# A minibinder against CobE: review of interface mutations

The starting design is a 68-residue minibinder that lays its second strand alongside a strand of its target, protein CobE from Sinorhizobium sp. All structures and binding outcomes here are computational predictions, and none has been measured.

Target sequence: MPSGQHSAQTTKAGAGLVLGLGCERRTPAEEVIALAERALADAGVAPGDLRLVASLDARAEEPAILAAAQHFAVPAAFYDAATLEAEASRLANPSEIVFAYTGCHGVAEGAALVGAGREAVLIVQKIVSAHATAALAGPATLRAEKRIQAAEAV

Starting binder sequence: QPIPPGFYRIKLKSGKIFIIPPNLAEKMKKYREAMLEEFEEREKKGLPPDPDKALAEVVARKKKEKQQ

Backbone model:
């Protein structure tokens, strides 16, 4: 029996890469989308590989995040701070300042990890623009490839 | 009005919110209650959010129900 049937179902969820986004209120949509494209480029993946955009529930009405979801043709998921904070031990870039403002130590990384699931890892750690943050999470196999690519980042 | 036209908001019992873009929202419109149930079921099972897979599961289930 091919052992890959069970693994293929779980591994095919690798087409379910999750982009986590944080932004200030009224951040321009083009800024958030450009940052998101940078995160995908850093991961070496096509925009079509993205499954979900994720963020903090306080930003569920933020036009820039919804515009990003529409741009990539994927749903947007929004999680409360407690749900994001449950991922604190998996964050690469925890911030006490972010915790003070939001109740979780990282929005972009936390949302990406929650959305991608407990088996997922950060593929692209938090990157920032003037008013926004982005991170990417997905299957651990992509992280191994990502270490080589991160060394070549602009 | 915070949600652009054509988007569809789903709120789970856990408080998790999904906002679905227009192309997927249109397909889900026909299966609204079943999609909500499927999202709730996936959360209970600890499965990652996957609206495309959830829709595929719902469509397959509805097809089987029609075959009796």

Binder Ile17 and Ile19 make backbone hydrogen bonds to target Phe78 and Ala76, and the Ile19 side chain rests against target Ala60, Leu66 and Phe78. On one flank, binder Pro4 and Phe7 meet the target helix carrying Leu66 and Gln70, while binder Arg9 forms a salt bridge with target Glu61. Elsewhere, binder Pro49 lies against target Leu52 and Gly115, and binder Pro51 against target Pro75.

Each trial mutates the template, meaning the best binder so far, and is compared with it.

## Trial 1: Pro22 to Ser

Binder Pro22 sits in the loop after the second strand and has no steady contact with the target. For binding, Ser here is predicted to be harmful, and the template keeps Pro. The variant cannot be placed reliably on CobE. Proline restricts the backbone, so it may help by holding this loop in shape.

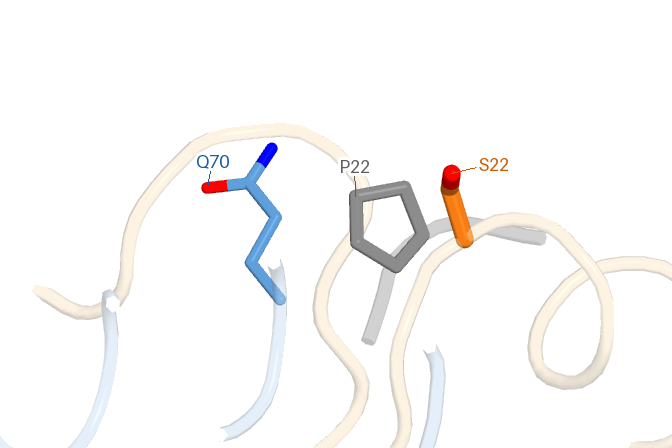
Pro22 to Ser near target Gln70, with the old side chain in gray, the new one in orange and target residues in blue. These views use one predicted model apiece and draw its polar contacts as dashes; some don't hold up in repeat predictions, and the text doesn't count them.

## Trial 2: Pro4 to Trp

Binder Pro4, in the N-terminal loop, rests on target Leu66. The bottom line on Trp is poorer predicted binding, so it is dropped. No dependable bound arrangement emerges. The indole may be too bulky for this spot, or the loop may need the stiffness of proline.

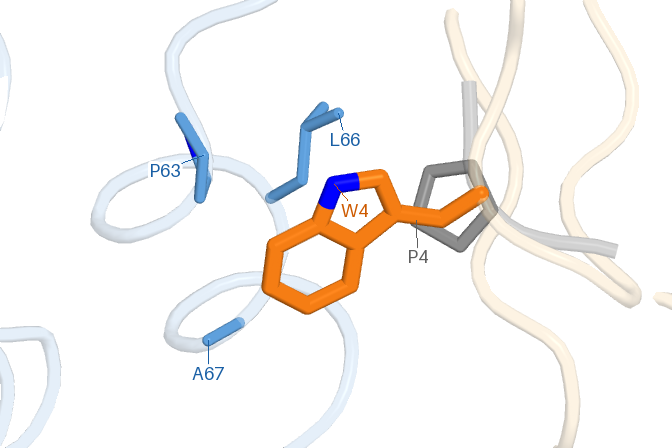
Pro4 to Trp, with target Pro63, Leu66 and Ala67.

## Trial 3: Pro49 to Met

Binder Pro49 is a loop residue touching target Leu52 and Gly115. With Met installed, the design is expected to be an about equivalent binder, and the template is unchanged. Its placement on the target is uncertain, so contacts cannot explain the result.

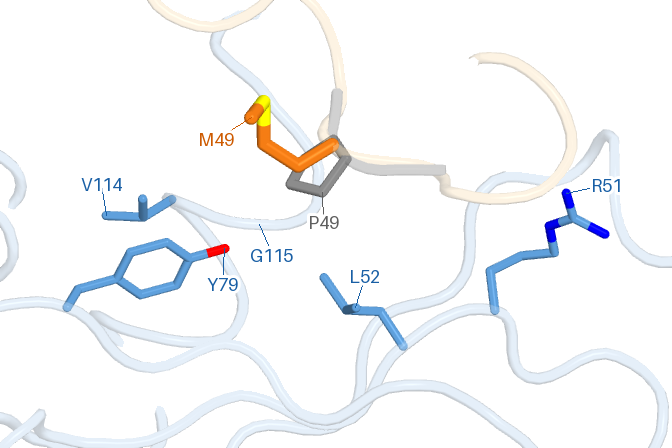
Pro49 to Met, with target Arg51, Leu52, Tyr79, Val114 and Gly115.

## Trial 4: Pro48 to Trp

In the same loop, binder Pro48 only grazes target Arg51 and Gly115 through Gly117. As far as predicted binding goes, Trp is neutral and is not kept. It lies against target Gly14, Arg51 and Ala116 and hydrogen bonds to the Gly115 backbone, while binder Pro49 loses target Leu52. The added contact may be offset by that loss, or may simply be worth little.

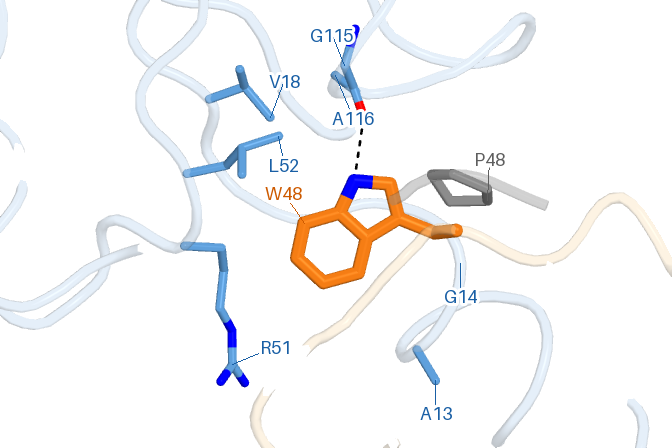
Pro48 to Trp, with target residues including Gly14, Arg51, Gly115 and Ala116.

## Trial 5: Asp50 to Gln

Binder Asp50, just before the second helix, makes marginal contact with target Arg51. With Gln, the computed affinity falls, so Asp stays. The modelled complex is too uncertain to read, but removing a negative charge near the arginine plausibly costs some attraction.

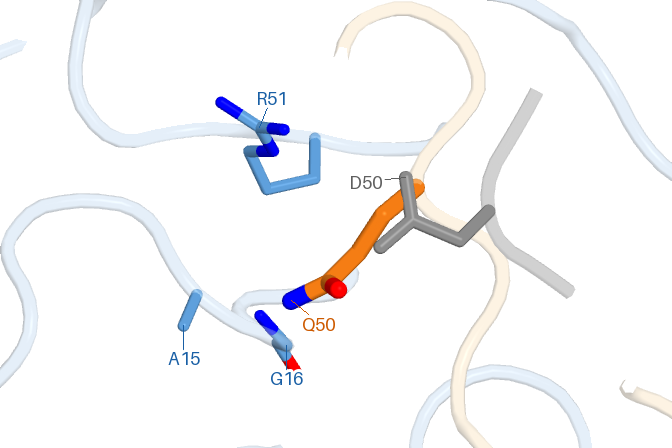
Asp50 to Gln, with target Ala15, Gly16 and Arg51.

## Trial 6: Asp52 to Leu

Binder Asp52 lies early in the second helix and makes no lasting target contact. Leu is predicted to be highly beneficial for binding, and this variant becomes the template. The new side chain packs against target Arg51 and Pro75. Binder Pro21 and Pro22 also gain contact with target Gln70, and binder Gln1 with target Glu61. A nonpolar side chain probably suits the proline ring and the aliphatic stem of the arginine better than a short, hydrated carboxylate does.

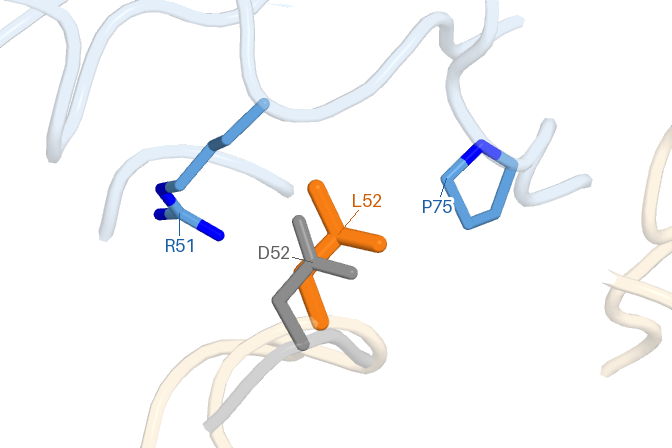
Asp52 to Leu, with target Arg51 and Pro75.

## Trial 7: Phe7 to Ala

In the new template, binder Phe7 reaches from its loop to target Leu66 and Gln70. The verdict on Ala is much poorer predicted binding, and Phe is retained. Ala makes no steady contact and the binder shifts, with its Ile20 leaving target Pro75 and its Pro21 leaving target Gln70 and Val74. The phenyl ring appears to anchor the binder against the target helix.

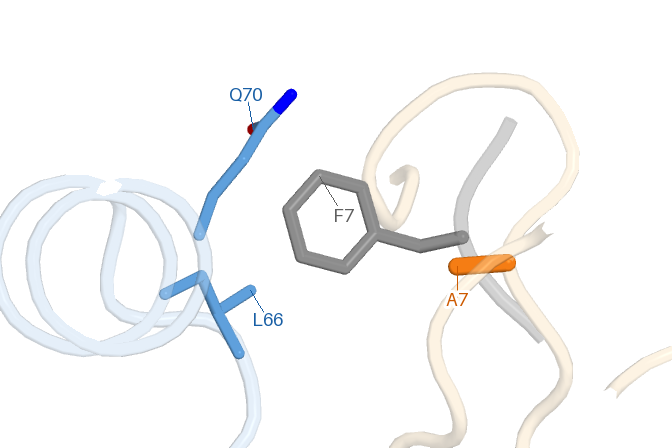
Phe7 to Ala, with target Leu66 and Gln70.

## Trial 8: Pro49 to Tyr

Binder Pro49 now makes a backbone hydrogen bond to target Arg51, besides touching target Leu52 and Gly115. With Tyr in place, the design is expected to be an inferior binder and is set aside. Tyr keeps the hydrogen bond and lies on target Tyr79, Val114 and Gly115, but binder Leu52 loses target Arg51. Since flexible Met was tolerated on the earlier template, the trouble may be the rigid bulk of the ring.

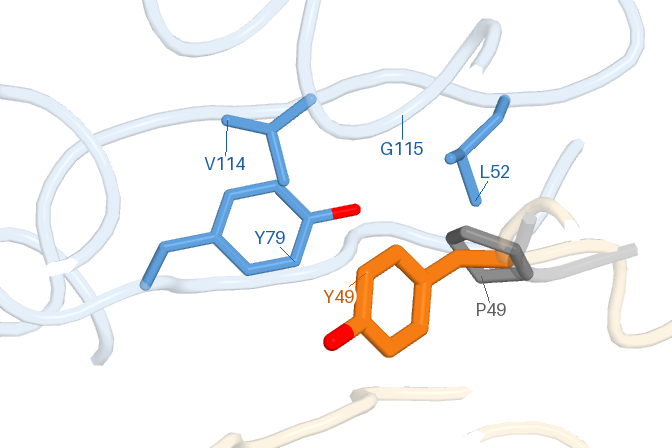
Pro49 to Tyr, with target Leu52, Tyr79, Val114 and Gly115.

## Trial 9: Pro21 to Phe

Binder Pro21, just past the second strand, nestles among target Ala69, Gln70 and Val74. Where binding is concerned, Phe is predicted to be strongly detrimental, and Pro stays. Phe touches target Gln70 and Ala73 instead, while binder Phe7 loses target Leu66 and binder Ile20 loses target Pro75. The large ring probably pushes neighboring parts of the interface apart.

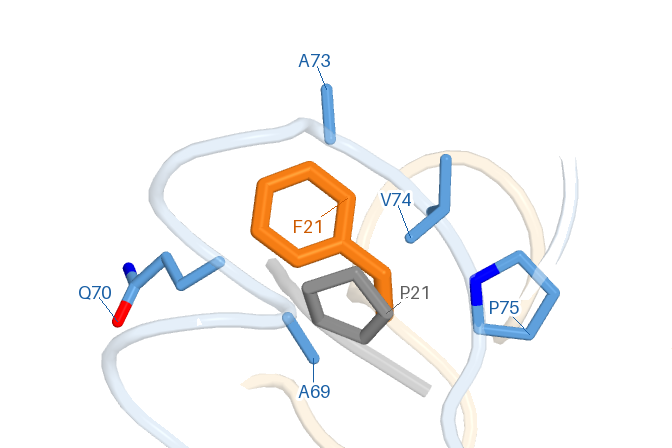
Pro21 to Phe, with target Ala69, Gln70, Ala73, Val74 and Pro75.

## Trial 10: Gln1 to His

The binder's N-terminal Gln1 leans on target Glu61. With His, the modelled affinity stays about where it was, and the template keeps Gln. His preserves the contact and adds a backbone hydrogen bond to the glutamate. Chain ends tend to be mobile and exposed, which may be why the extra bond brings no clear gain.

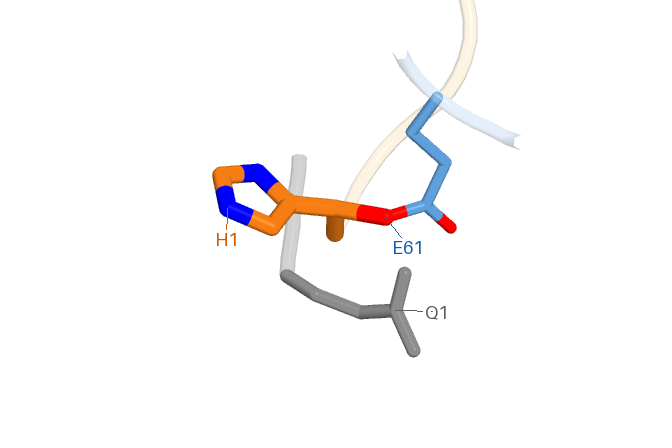
Gln1 to His, with target Glu61.

## Trial 11: Asn23 to Val and Leu52 to Tyr

Binder loop residue Asn23 touches target Ala73, while binder Leu52 covers target Arg51 and Pro75. Together, Val and Tyr are predicted to be very harmful to binding, and neither is kept. Val23 contacts target Gln70 and Ala73, with a backbone hydrogen bond to the former. Tyr52 retains target Arg51 and bonds to the Ala73 backbone but gives up Pro75. That lost packing is a plausible cause, though the two mutations cannot be judged separately.

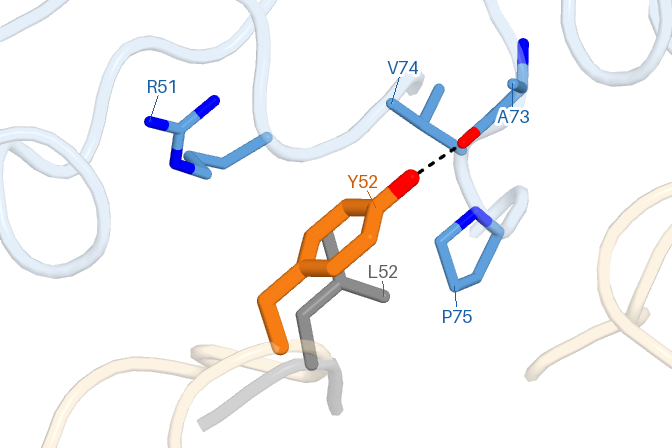
Leu52 to Tyr, with target Arg51, Ala73, Val74 and Pro75.

## Trial 12: Pro22 to Val

In this template, binder Pro22 rests against target Gln70. The upshot of Val is far poorer predicted binding, so the template stands. As with Ser, no reliable placement is found. Both a polar and a nonpolar replacement fare worse, which suggests that the backbone constraint of proline is what matters.

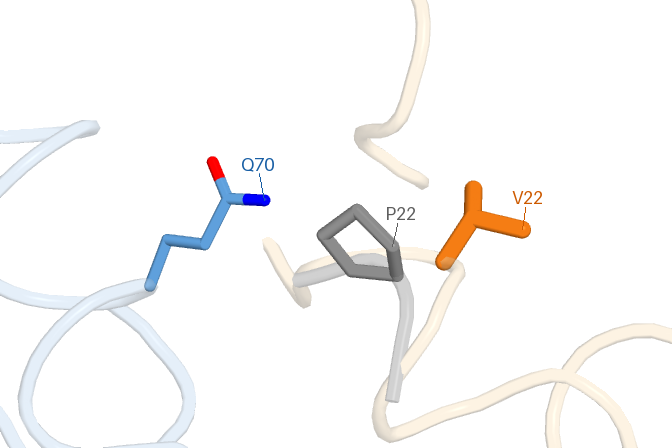
Pro22 to Val, with target Gln70.

## Trial 13: Ile17 to Val and Leu52 to Arg

Binder Ile17 pairs with target Phe78 through the backbone and also packs against it, and binder Leu52 sits on target Arg51 and Pro75. With Val and Arg installed, the design is expected to be a far inferior binder and is dropped. Val17 keeps both strand interactions. Arg52 hydrogen bonds to the backbone of target Ala73 but loses the leucine's packing and brings a positive charge near target Arg51. This points toward Arg as the cause, although a cost from the smaller Val cannot be excluded.

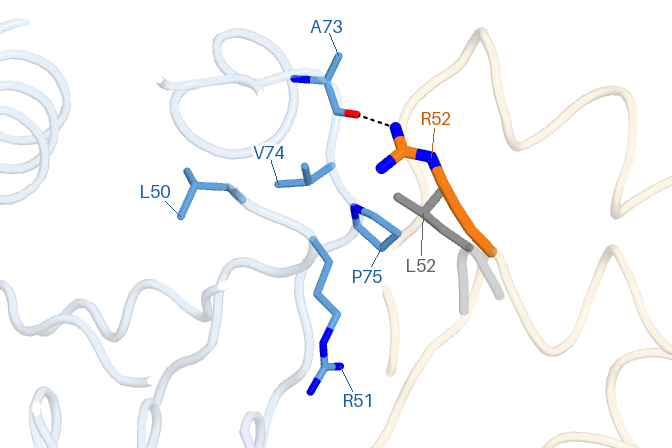
Leu52 to Arg, with target Leu50, Arg51, Ala73, Val74 and Pro75.

## Trial 14: Pro21 to Val

This mutation puts a small branched side chain where binder Pro21 meets target Ala69, Gln70 and Val74. As far as predicted binding goes, Val is detrimental, and Pro remains. Val keeps all those partners and adds target Ala73, so lost contacts do not explain the result. The penalty is smaller than with Phe, consistent with a site that favors both compactness and proline's backbone geometry.

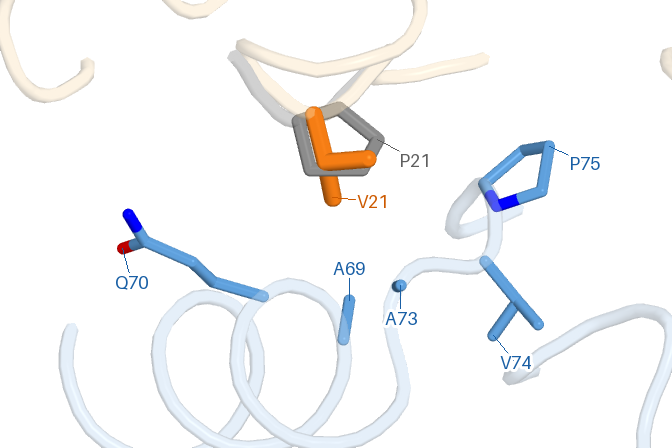
Pro21 to Val, with target Ala69, Gln70, Ala73, Val74 and Pro75.

## Trial 15: Ile20 to Phe

Binder Ile20, at the end of the second strand, lies against target Pro75. With Phe, the predicted affinity rises, and the mutation joins the template. The partner is still target Pro75, and binder Gln1 loses target Glu61, so no new contact accounts for the gain. Aromatic rings often stack well on proline, and a better fit of that kind may be responsible.

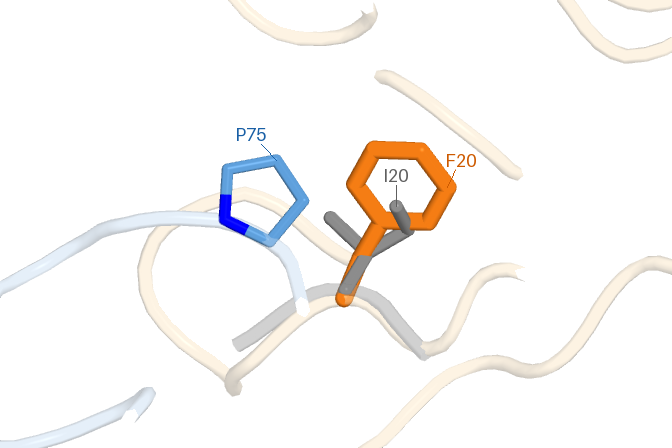
Ile20 to Phe, with target Pro75.

## Trial 16: Asn23 to Gln and Pro48 to Ala

Binder Asn23 now only brushes target Ala73, and binder Pro48 skims target Arg51 and Gly115 through Gly117. For binding, Gln and Ala together are predicted to be slightly beneficial, and both enter the template. Gln23 packs against target Ala73 and hydrogen bonds to the Gln70 backbone, while Ala48 stays as peripheral as Pro was. The longer reach of Gln may explain the small gain, but neither mutation is tested alone.

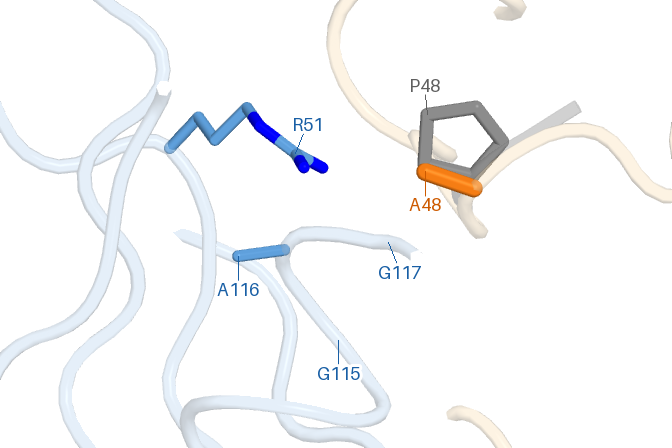
Pro48 to Ala, with target Arg51, Gly115, Ala116 and Gly117.

## Trial 17: Pro2 to Lys

Binder Pro2, in the N-terminal loop, is scarcely in contact with target Glu61. The bottom line on Lys is that predicted binding is essentially unaffected, and it is not adopted. Lys makes a backbone hydrogen bond to the glutamate but no salt bridge, and binder Asp50 loses its salt bridge with target Arg51. The new charge may remain mostly in solvent.

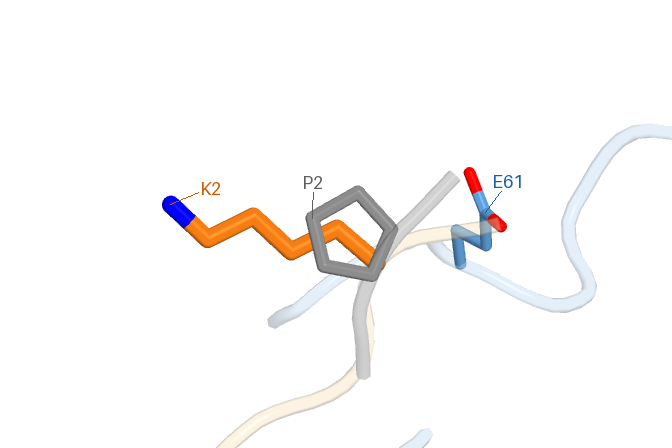
Pro2 to Lys, with target Glu61.

## Trial 18: Phe7 to Trp

Binder Phe7 still spans target Leu66 and Gln70. With Trp there, the design is expected to prove a weaker binder, so Phe stays. Trp reaches the same residues, but binder Ile3 loses target Leu66 and binder Pro21 loses target Ala69 and Ala73. Taken with the Ala result, this suggests a size preference: a methyl group falls short of the helix, while an indole disturbs nearby packing.

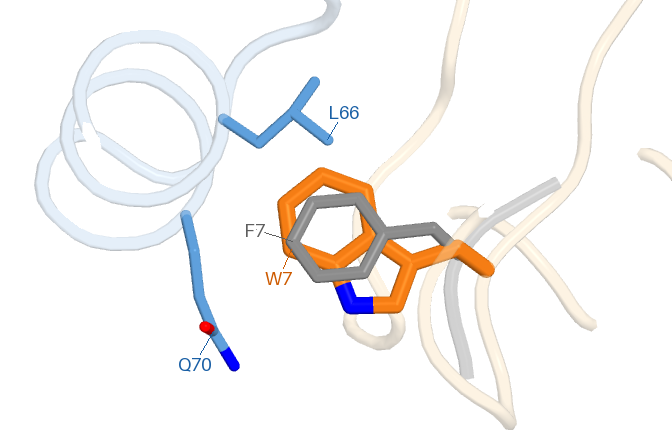
Phe7 to Trp, with target Leu66 and Gln70.

## Trial 19: Gln1 to Arg

Binder Gln1 again lies against target Glu61 in this template. With Arg, the computed affinity holds roughly level, and the template is unchanged. Arg forms a salt bridge with the glutamate, while binder Pro49 loses target Tyr79 and binder Leu52 loses target Arg51. Those losses may cancel the gain, though the similar result with His suggests that bonds at this terminus add little.

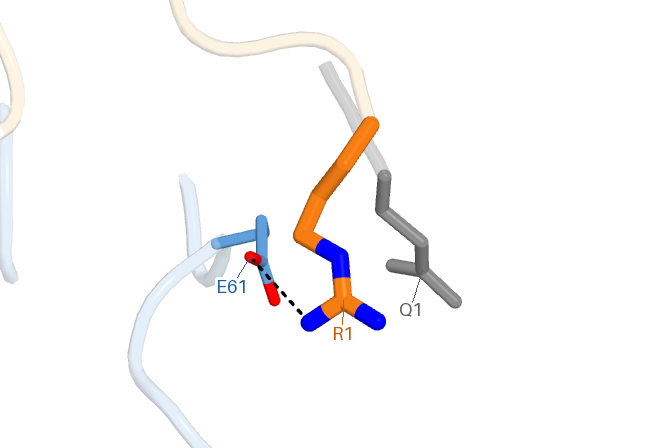
Gln1 to Arg, with target Glu61.

## The design with Phe20, Gln23, Ala48 and Leu52

The best design overall is the template from trial 16, carrying Ile20 to Phe, Asn23 to Gln, Pro48 to Ala and Asp52 to Leu. It is predicted to bind far better than the starting design, and its interface is modelled with confidence.

Final binder sequence: QPIPPGFYRIKLKSGKIFIFPPQLAEKMKKYREAMLEEFEEREKKGLAPDPLKALAEVVARKKKEKQQ

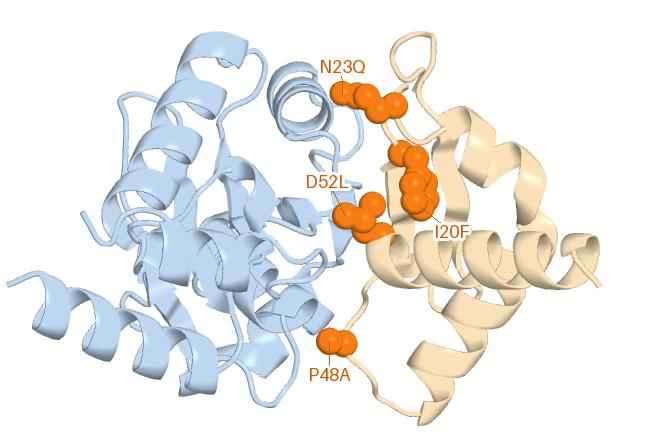
The whole final complex, with the target in pale blue, the binder in pale orange and side chains that differ from the start as orange spheres.

## What CobE wants from a binder

The predictions favor a paired strand flanked by closely fitted nonpolar side chains. Binder Ile17 and Ile19 provide the pairing with target Phe78 and Ala76, although neither is varied alone. Around target Pro75, the preferred binder residues are Phe at position 20 and Leu at position 52, the latter giving the largest predicted gain. Asp at 52 is much less favorable, and Tyr and Arg are suspect, though each appears only with a second mutation.

Along the target helix bearing Leu66 and Gln70, the models favor Phe at binder position 7 and Pro at 4, 21 and 22. They also favor an acidic residue at binder position 50, near target Arg51, and more tentatively Gln at 23.

The predictions argue against replacing those prolines, shrinking or enlarging binder Phe7, or putting a large ring at binder position 49. Binder positions 1, 2 and 48 tolerate the substitutions tried, but extra contacts there bring no clear predicted gain, so the packing around target Leu66, Gln70 and Pro75 deserves priority.